Designing a minibinder against a bacterial DUF985 domain-containing protein

Our target is a bacterial DUF985 domain-containing protein: MRSTPEALIARYDLRPHPEGGWYRELHRSPGQVCRAEDGRQRAGLTVIAFLLTEGQLSRWHQVAGADEVWHHAGGDPLDLWRLPPGGGTAERLWLGPLAEAGDPGAGPLQIVPALWWQAARSRGRWSLVHCCVGPGFAFEDFRLMADLPPAERPAGADPTRL

We start from this 85-residue minibinder: MSQEEIEEAVARLRELLEELLAAPREQHGDYVHEIWQVLKRLLKAVGDEALEEAMARLLGIFSPEDPEQAAQDLVRRVEEWLEAQ

Predicted complex (target, then binder):
Amino acid sequence: MRSTPEALIARYDLRPHPEGGWYRELHRSPGQVCRAEDGRQRAGLTVIAFLLTEGQLSRWHQVAGADEVWHHAGGDPLDLWRLPPGGGTAERLWLGPLAEAGDPGAGPLQIVPALWWQAARSRGRWSLVHCCVGPGFAFEDFRLMADLPPAERPAGADPTRL
Amino acid sequence: MSQEEIEEAVARLRELLEELLAAPREQHGDYVHEIWQVLKRLLKAVGDEALEEAMARLLGIFSPEDPEQAAQDLVRRVEEWLEAQ
């Protein structure tokens, strides 16, 4: 019998995220690094558990100054979209168990580089992932695409994922 | 932001927090999303550390013994940051 979203939220003490979904920080490195591009100090690494349930979106967002690893941890596969910072063609990436991957490049791990826009949706009842951000995540680096005026939003971003 | 815009945004923040406290769990994400947008607008000129702390306080509403007091404390902290400007 598979866990329910409610049981997972309770088990991991998950909280709502502004992007959508539910999360809990699992790790924040005590060591600090300075970012080469702006000298800001951040934890060396952060990791969250992130849960998307049926009907929920991780809305279009970006993180400055850090790459993000999405690693499938449980449940149904999910779609992860990433879009270059200036717009273009969004890449739809499949994220799910290795045993279920059908194509090269599909699998349990996908990367979103710094400043690329990203969005995600479970393909089923729920998907649980670990999101690792290095240098570590801070909300001041996080921006929702919906915060931009419509005319400034990058081309290629499906507006249904705002 | 004009002083009138600030006052409207703080009033909206209060309203959203009251609605969040009354809302079923399934709706918490939508309120957190809207509250985040208001907090960013209010604290843009204050700075990144204020926004980080405000978000931590918002999420703390889900764990405390007194969620109503935690919500009131968030509003008060936001007002304190704005008054210091």
């Amino acid at each position: 019998m598979r866990s329910t979203p409610e049981a997972l939220i309770a088990r991991y003490d998950l909280r709502p995220h502004p992007e959508g979904g539910w999360y809990r920080e699992l790790h924040r490195s005590p060591g600090q690094v300075c970012r080469a591009e702006d000298g800001r100090q951040r934890a060396g690494l952060t990791v969250i558990a992130f849960l998307l349930t049926e009907g929920q979106l991780s809305r279009w967002h970006q993180v400055a100054g850090a790459d993000e690893v999405w690693h499938h941890a449980g449940g149904d596969p999910l779609d992860l979209w990433r879009l270059p910072p200036g717009g273009g063609t969004a890449e739809r990436l499949w994220l799910g168990p290795l045993a279920e991957a059908g194509d090269p490049g599909a699998g349990p791990l996908q990367i979103v580089p710094a400043l690329w826009w990203q969005a995600a949706r479970s393909r089923g009842r729920w998907s649980l992932v670990h999101c690792c951000v290095g240098p570590g995540f801070a909300f001041e680096d996080f921006r929702l695409m919906a915060d931009l005026p419509p005319a400034e939003r990058p081309a290629g971003a499906d507006p249904t994922r705002l | 932001m004009s002083q009138e815009e600030i006052e409207e945004a703080v009033a909206r923040l209060r309203e959203l927090l009251e609605e969040l406290l009354a809302a079923p769990r399934e709706q918490h994400g939508d309120y957190v999303h809207e509250i985040w947008q208001v907090l960013k607008r209010l604290l843009k000129a204050v700075g990144d550390e204020a926004l980080e702390e405000a978000m931590a306080r918002l999420l703390g509403i889900f764990s405390p013994e007194d969620p109503e007091q935690a919500a009131q404390d968030l509003v008060r902290r936001v007002e304190e940051w704005l008054e210091a400007q």

Every structure and every change in binding here is predicted by a computational model, not measured.

1. We begin with Trp36Phe, in the binder's second helix, where the tryptophan rests against the target's Pro18, Phe139 and Phe142. When binding is evaluated, the substitution is predicted to hurt it badly. No reliable bound arrangement emerges, so we can only suspect that this design needs the larger ring. The start remains our baseline, the best design so far.

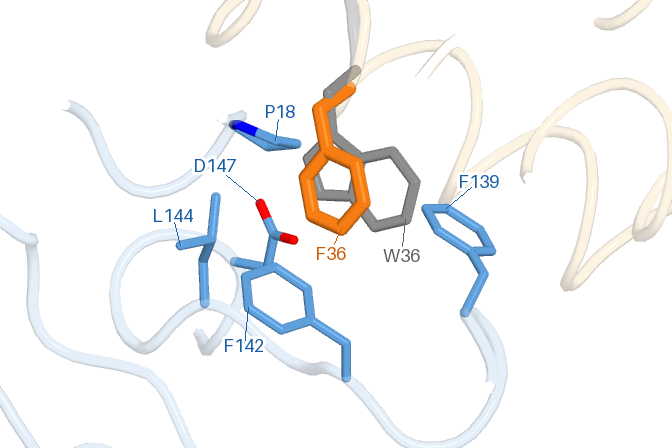
Trp36Phe, with the old side chain gray, the new one orange, and target residues including Pro18, Phe139 and Phe142 blue. In every panel, a dashed line is a polar contact in that particular model; a bond that most other predictions lack is treated as absent in the text.

2. Gly29Pro, in the same helix, replaces a glycine that only grazes target Pro16. This variant is predicted to perform far better than the baseline. The proline nestles against the target's Pro16, Gly20, Gly21 and Trp22, and binder residues Glu26, His28 and His33 gain contacts too. Its ring probably fills an empty space while stiffening the backbone. We carry it forward.

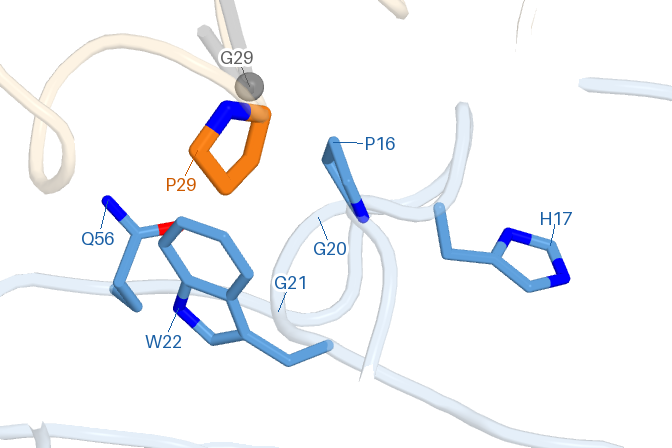
Gly29Pro beside target Pro16, Gly20, Gly21 and Trp22.

3. Further along that helix, Gln37Arg replaces a glutamine that hydrogen-bonds to target Asp147. Against the baseline, it likely wins on predicted binding. The arginine forms a salt bridge with Asp147, lies against target Leu144 and Ala146, and hydrogen-bonds to the Ala146 backbone. Its reach and charge seem to outweigh the loss of binder Lys40's own bridge to Asp147. Arg37 joins the baseline.

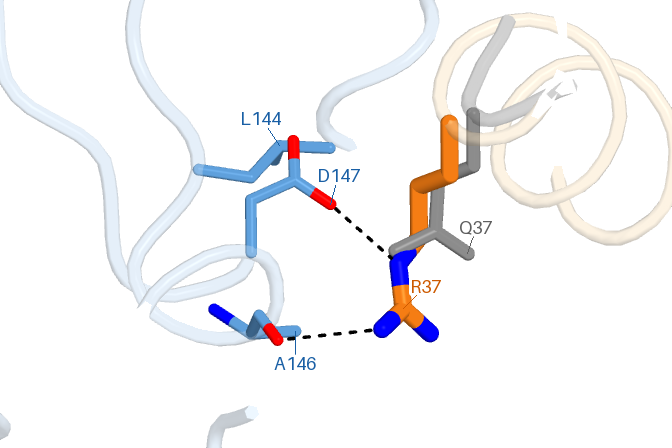
Gln37Arg with target Leu144, Ala146 and Asp147.

4. Now take Arg37Asn with Lys40His. Arg37 makes the contacts we just described, while Lys40 hydrogen-bonds to the backbone of target Phe142, near the positive target Arg143. With this pair on the binder, computed binding is sharply down, and the model cannot place the complex with confidence. Shorter side chains may fail to reach their partners, but we cannot divide the blame.

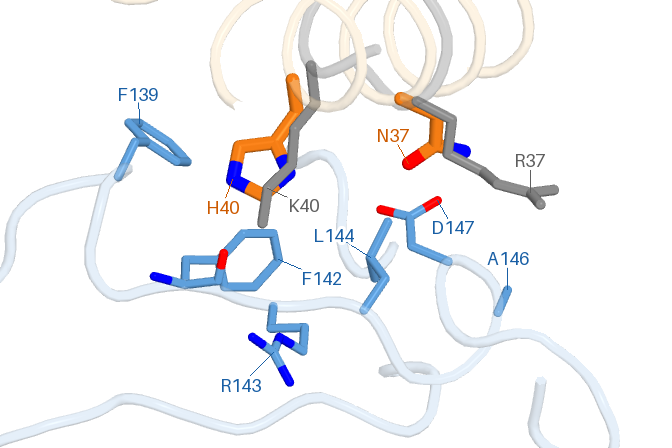
Arg37Asn and Lys40His laid onto the baseline pose, near target Phe142, Arg143 and Asp147.

5. Glu26Asp shortens a second-helix residue that hydrogen-bonds through its backbone to target Gln56 and sits near the like charge of target Glu6. Here's what it does to this binder: predicted affinity stays about the same. The aspartate is clear of Glu6 and keeps the backbone bond, which suggests that the repulsion costs little. We stay with Glu26.

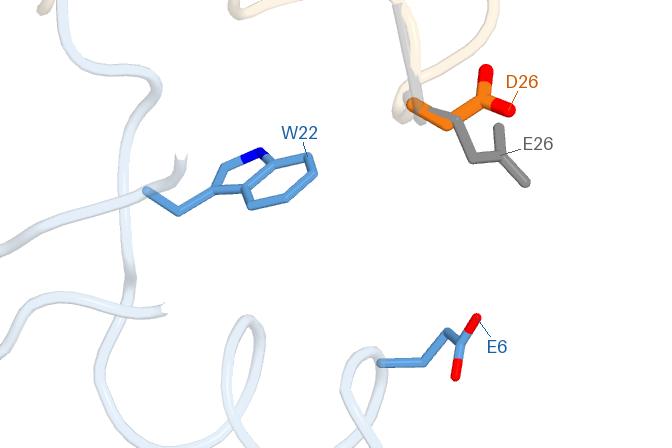
Glu26Asp with target Glu6 and Trp22.

6. Glu26Gln removes the charge at that position, and comes with Val32Asn, where the valine touches target Pro16 and Pro18. Evaluated together, they are predicted to hurt binding severely, leaving no dependable pose. A polar amide may be a poor partner for those nonpolar proline rings, although the change at position 26 could also be responsible.

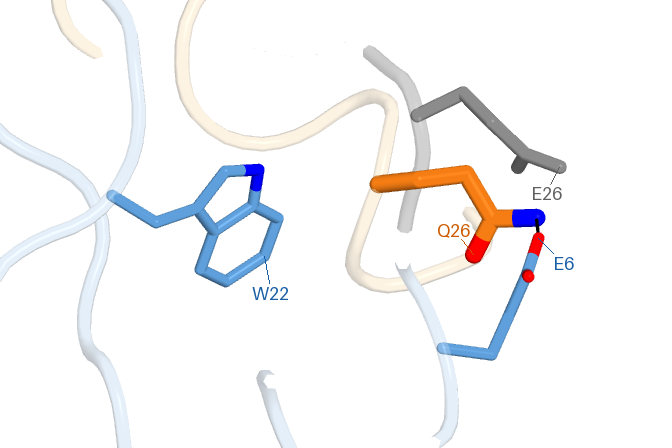
Glu26Gln with target Glu6 and Trp22.

7. Glu26Phe and Pro29Met alter both the residue bonded to target Gln56 and the proline lying against target Pro16, Gly20, Gly21, Trp22 and Gln56. In the model, this variant performs far worse than the baseline. Its placement is too uncertain to give us contacts. Losing the compact proline is a plausible cause, but so is putting a bulky ring at position 26.

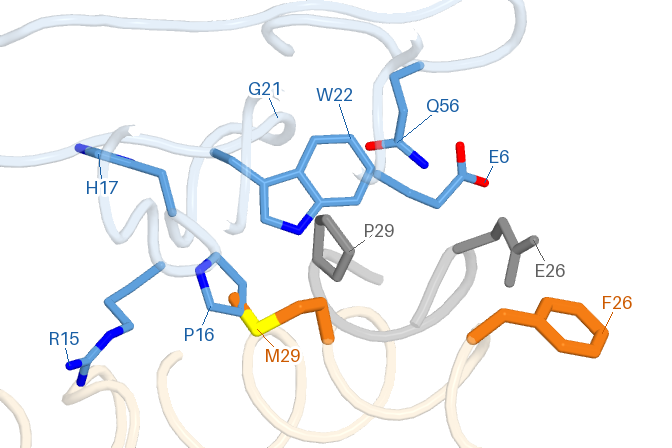
Pro29Met and Glu26Phe laid onto the baseline pose, near target Glu6, Pro16, Trp22 and Gln56.

8. Next is Trp36Phe together with Asp48Pro. The tryptophan touches target Pro18, Phe139, Phe142 and Leu144; the aspartate, in the third helix, forms a salt bridge with target Arg40 but presses against the negative target Glu140. Against the baseline, the pair likely wins on computed binding. Phe36 keeps the tryptophan's partners, Pro48 touches Glu140 without the repulsion or the salt bridge, and binder Leu51 now meets Phe139. Why does this differ from the first variant? Removing the charge may help, or Pro29 and Arg37 may now steady the interface enough for a smaller ring. We cannot credit either substitution alone, and both go forward.

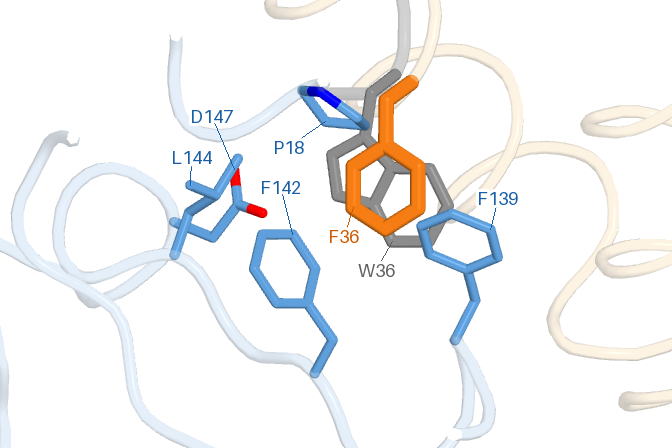
Trp36Phe among target Pro18, Phe139, Phe142 and Leu144.

9. Consider Glu26Gly with Glu52Phe. Glu26 still bonds to target Gln56, while Glu52, in the third helix, leans on target Phe139 and hydrogen-bonds to its backbone. With these on the binder, predicted binding is far down, and no convincing complex forms. Phenylalanine's side chain cannot make that hydrogen bond, and glycine may loosen the second helix; either could matter.

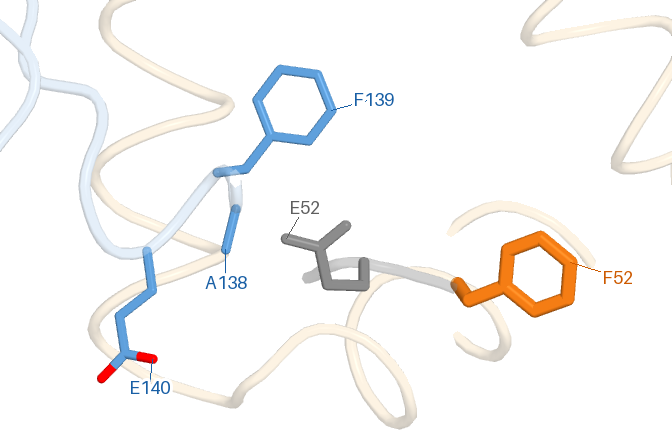
Glu52Phe laid onto the baseline pose, beside target Ala138, Phe139 and Glu140.

10. Arg25Gln changes a second-helix residue that now rests on target Ile9. Here's what that does: it leaves expected affinity essentially unchanged. Glutamine keeps the Ile9 contact, and binder Asp30 gains a hydrogen bond to target Gln56. The positive charge seems dispensable, but the baseline retains Arg25.

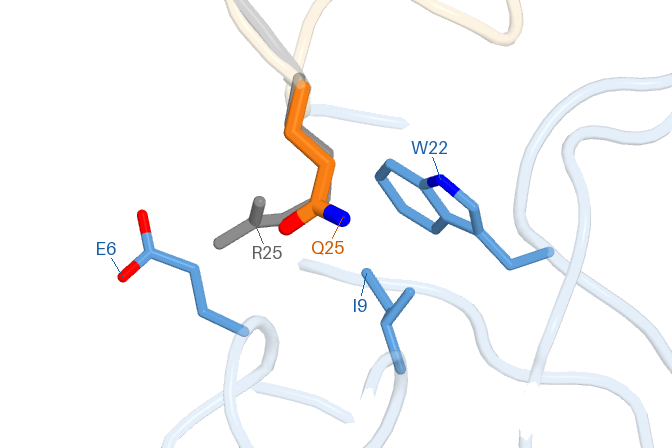
Arg25Gln with target Glu6, Ile9 and Trp22.

11. His33Ile sits in the second helix too. The histidine touches target Pro18, Arg59 and Leu144, and hydrogen-bonds to Arg59 and the Pro18 backbone. On evaluation, the substitution hurts modelled binding. Isoleucine contacts target Pro18, Glu19 and Arg59 but makes neither hydrogen bond. Binder Phe36 also loses Leu144, though binder Arg25 gains target Trp22. Packing alone apparently cannot replace the polar ring, and His33 stays.

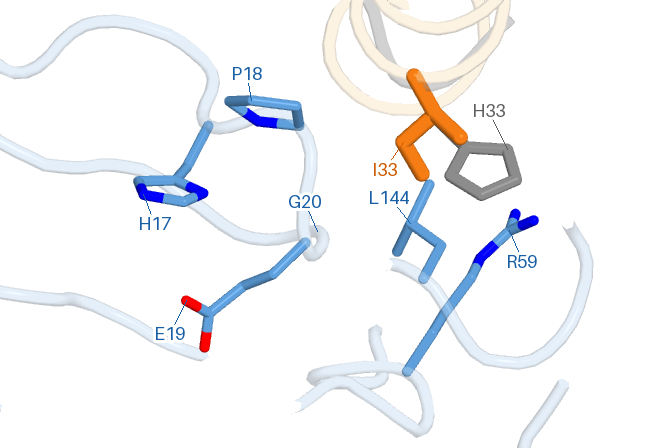
His33Ile among target Pro18, Glu19, Arg59 and Leu144.

12. In the third helix, Leu59Glu replaces a leucine that lies against target Tyr23 and hydrogen-bonds through its backbone to target Arg15. Against the baseline, it likely ties on predicted binding. The backbone bond survives, the glutamate hydrogen-bonds to Tyr23, and binder Glu52 gains a bond to the backbone of target Glu140. This looks like an even trade of packing for polar contacts. We keep Leu59.

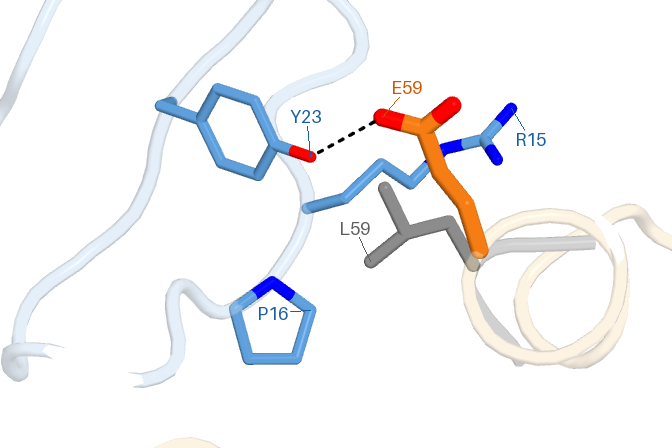
Leu59Glu with target Arg15, Pro16 and Tyr23.

13. One helical turn back, Met55Ile changes a residue that touches target Pro18 and Phe139. With isoleucine on the binder, computed binding is about flat. It retains Phe139, but both it and binder His33 stop packing against Pro18. Those particular contacts seem to add little, and Met55 remains.

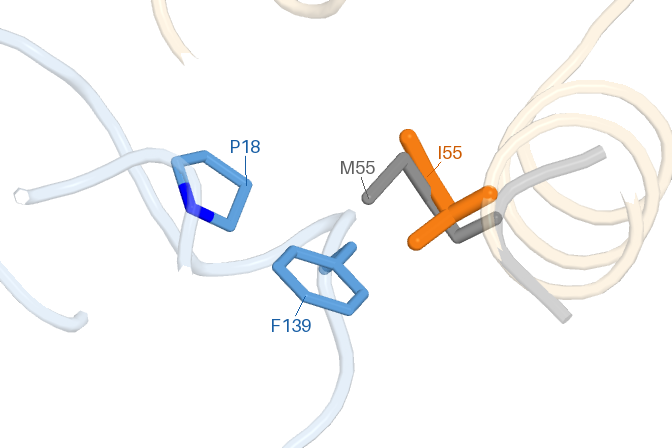
Met55Ile with target Pro18 and Phe139.

14. Glu26Val is a single substitution at the position whose backbone bonds to target Gln56. Here's what it does to the binder: it greatly lowers predicted affinity. Valine makes no lasting target contact, binder Pro29 loses target Gly21, and binder His33 loses its hydrogen bond to target Arg59. Since aspartate is tolerated, a nonpolar, branched side chain may shift this stretch of helix, though the contacts do not fully explain so large a drop. Glu26 stays.

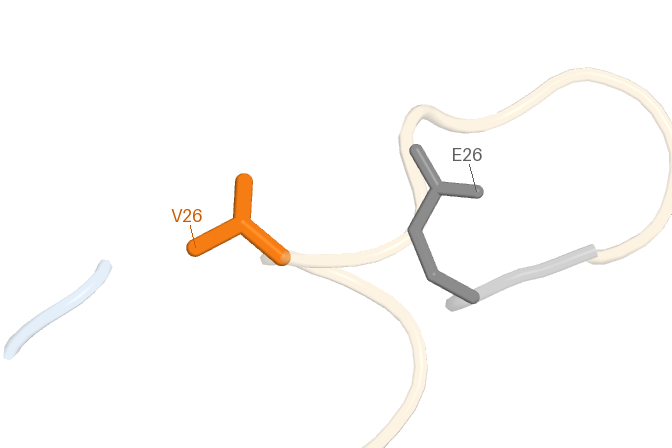
Glu26Val, with the baseline binder laid onto the new pose and no target residue close enough to draw.

15. Val32Ile enlarges the side chain resting on target Pro16 and Pro18. This variant is expected to perform on par with the baseline. Isoleucine keeps both partners and adds target His17, while binder His33 loses its packing against Pro18. There seems to be room for a slightly larger nonpolar group without any reward, so we keep Val32.

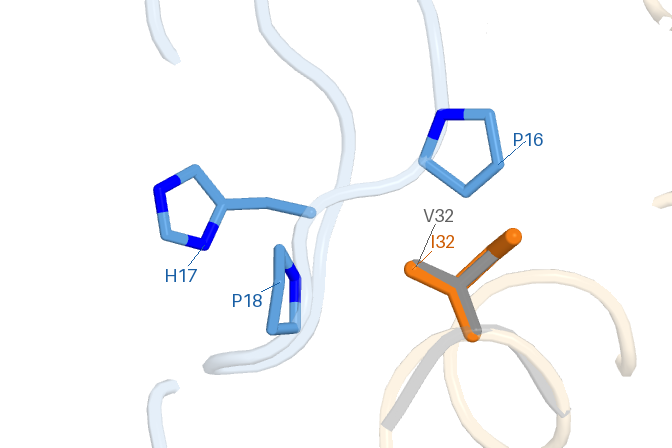
Val32Ile beside target Pro16, His17 and Pro18.

The best design overall is therefore variant 8, carrying Gly29Pro, Trp36Phe, Gln37Arg and Asp48Pro. It is predicted to bind far better than the start, through a confidently modelled interface.

Here is its sequence: MSQEEIEEAVARLRELLEELLAAPREQHPDYVHEIFRVLKRLLKAVGPEALEEAMARLLGIFSPEDPEQAAQDLVRRVEEWLEAQ

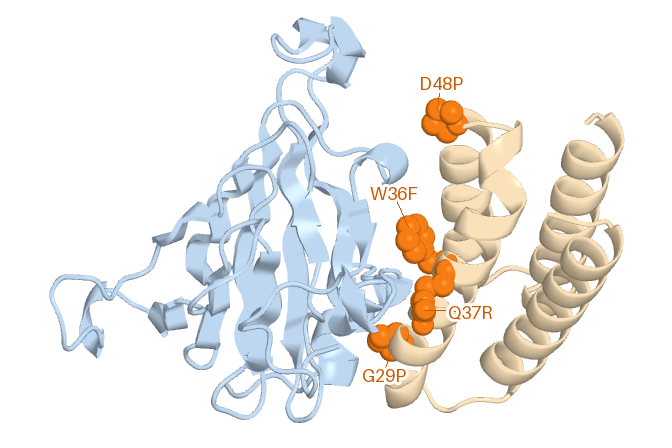
The whole final complex, with the target pale blue, the binder pale orange, and side chains that differ from the start as orange spheres.

So what does this target want? The predictions favor a second helix that lays nonpolar side chains across the target's prolines and aromatic rings. That means proline at binder position 29 against target Pro16, Gly20, Gly21 and Trp22, valine or isoleucine at 32 against Pro16 and Pro18, and an aromatic ring at 36 against Pro18, Phe139 and Phe142. Phenylalanine serves there in the company of Pro29, Arg37 and Pro48, but not in the starting design.

Around that core, they favor well-placed polar groups: binder His33 bonding to target Pro18 and Arg59, binder Arg37 reaching target Asp147, and glutamate or aspartate at binder position 26. The third helix covers target Phe139 with Leu51, Glu52 and Met55, and sets an uncharged Pro48 beside target Glu140. Binder positions 25, 55 and 59 each tolerate the one alternative tried.

The predictions argue against valine at 26 and isoleucine at 33. They also warn against shortening 37 and 40, making 32 polar, or giving up Pro29 or Glu52, though those warnings come from paired substitutions and are less certain.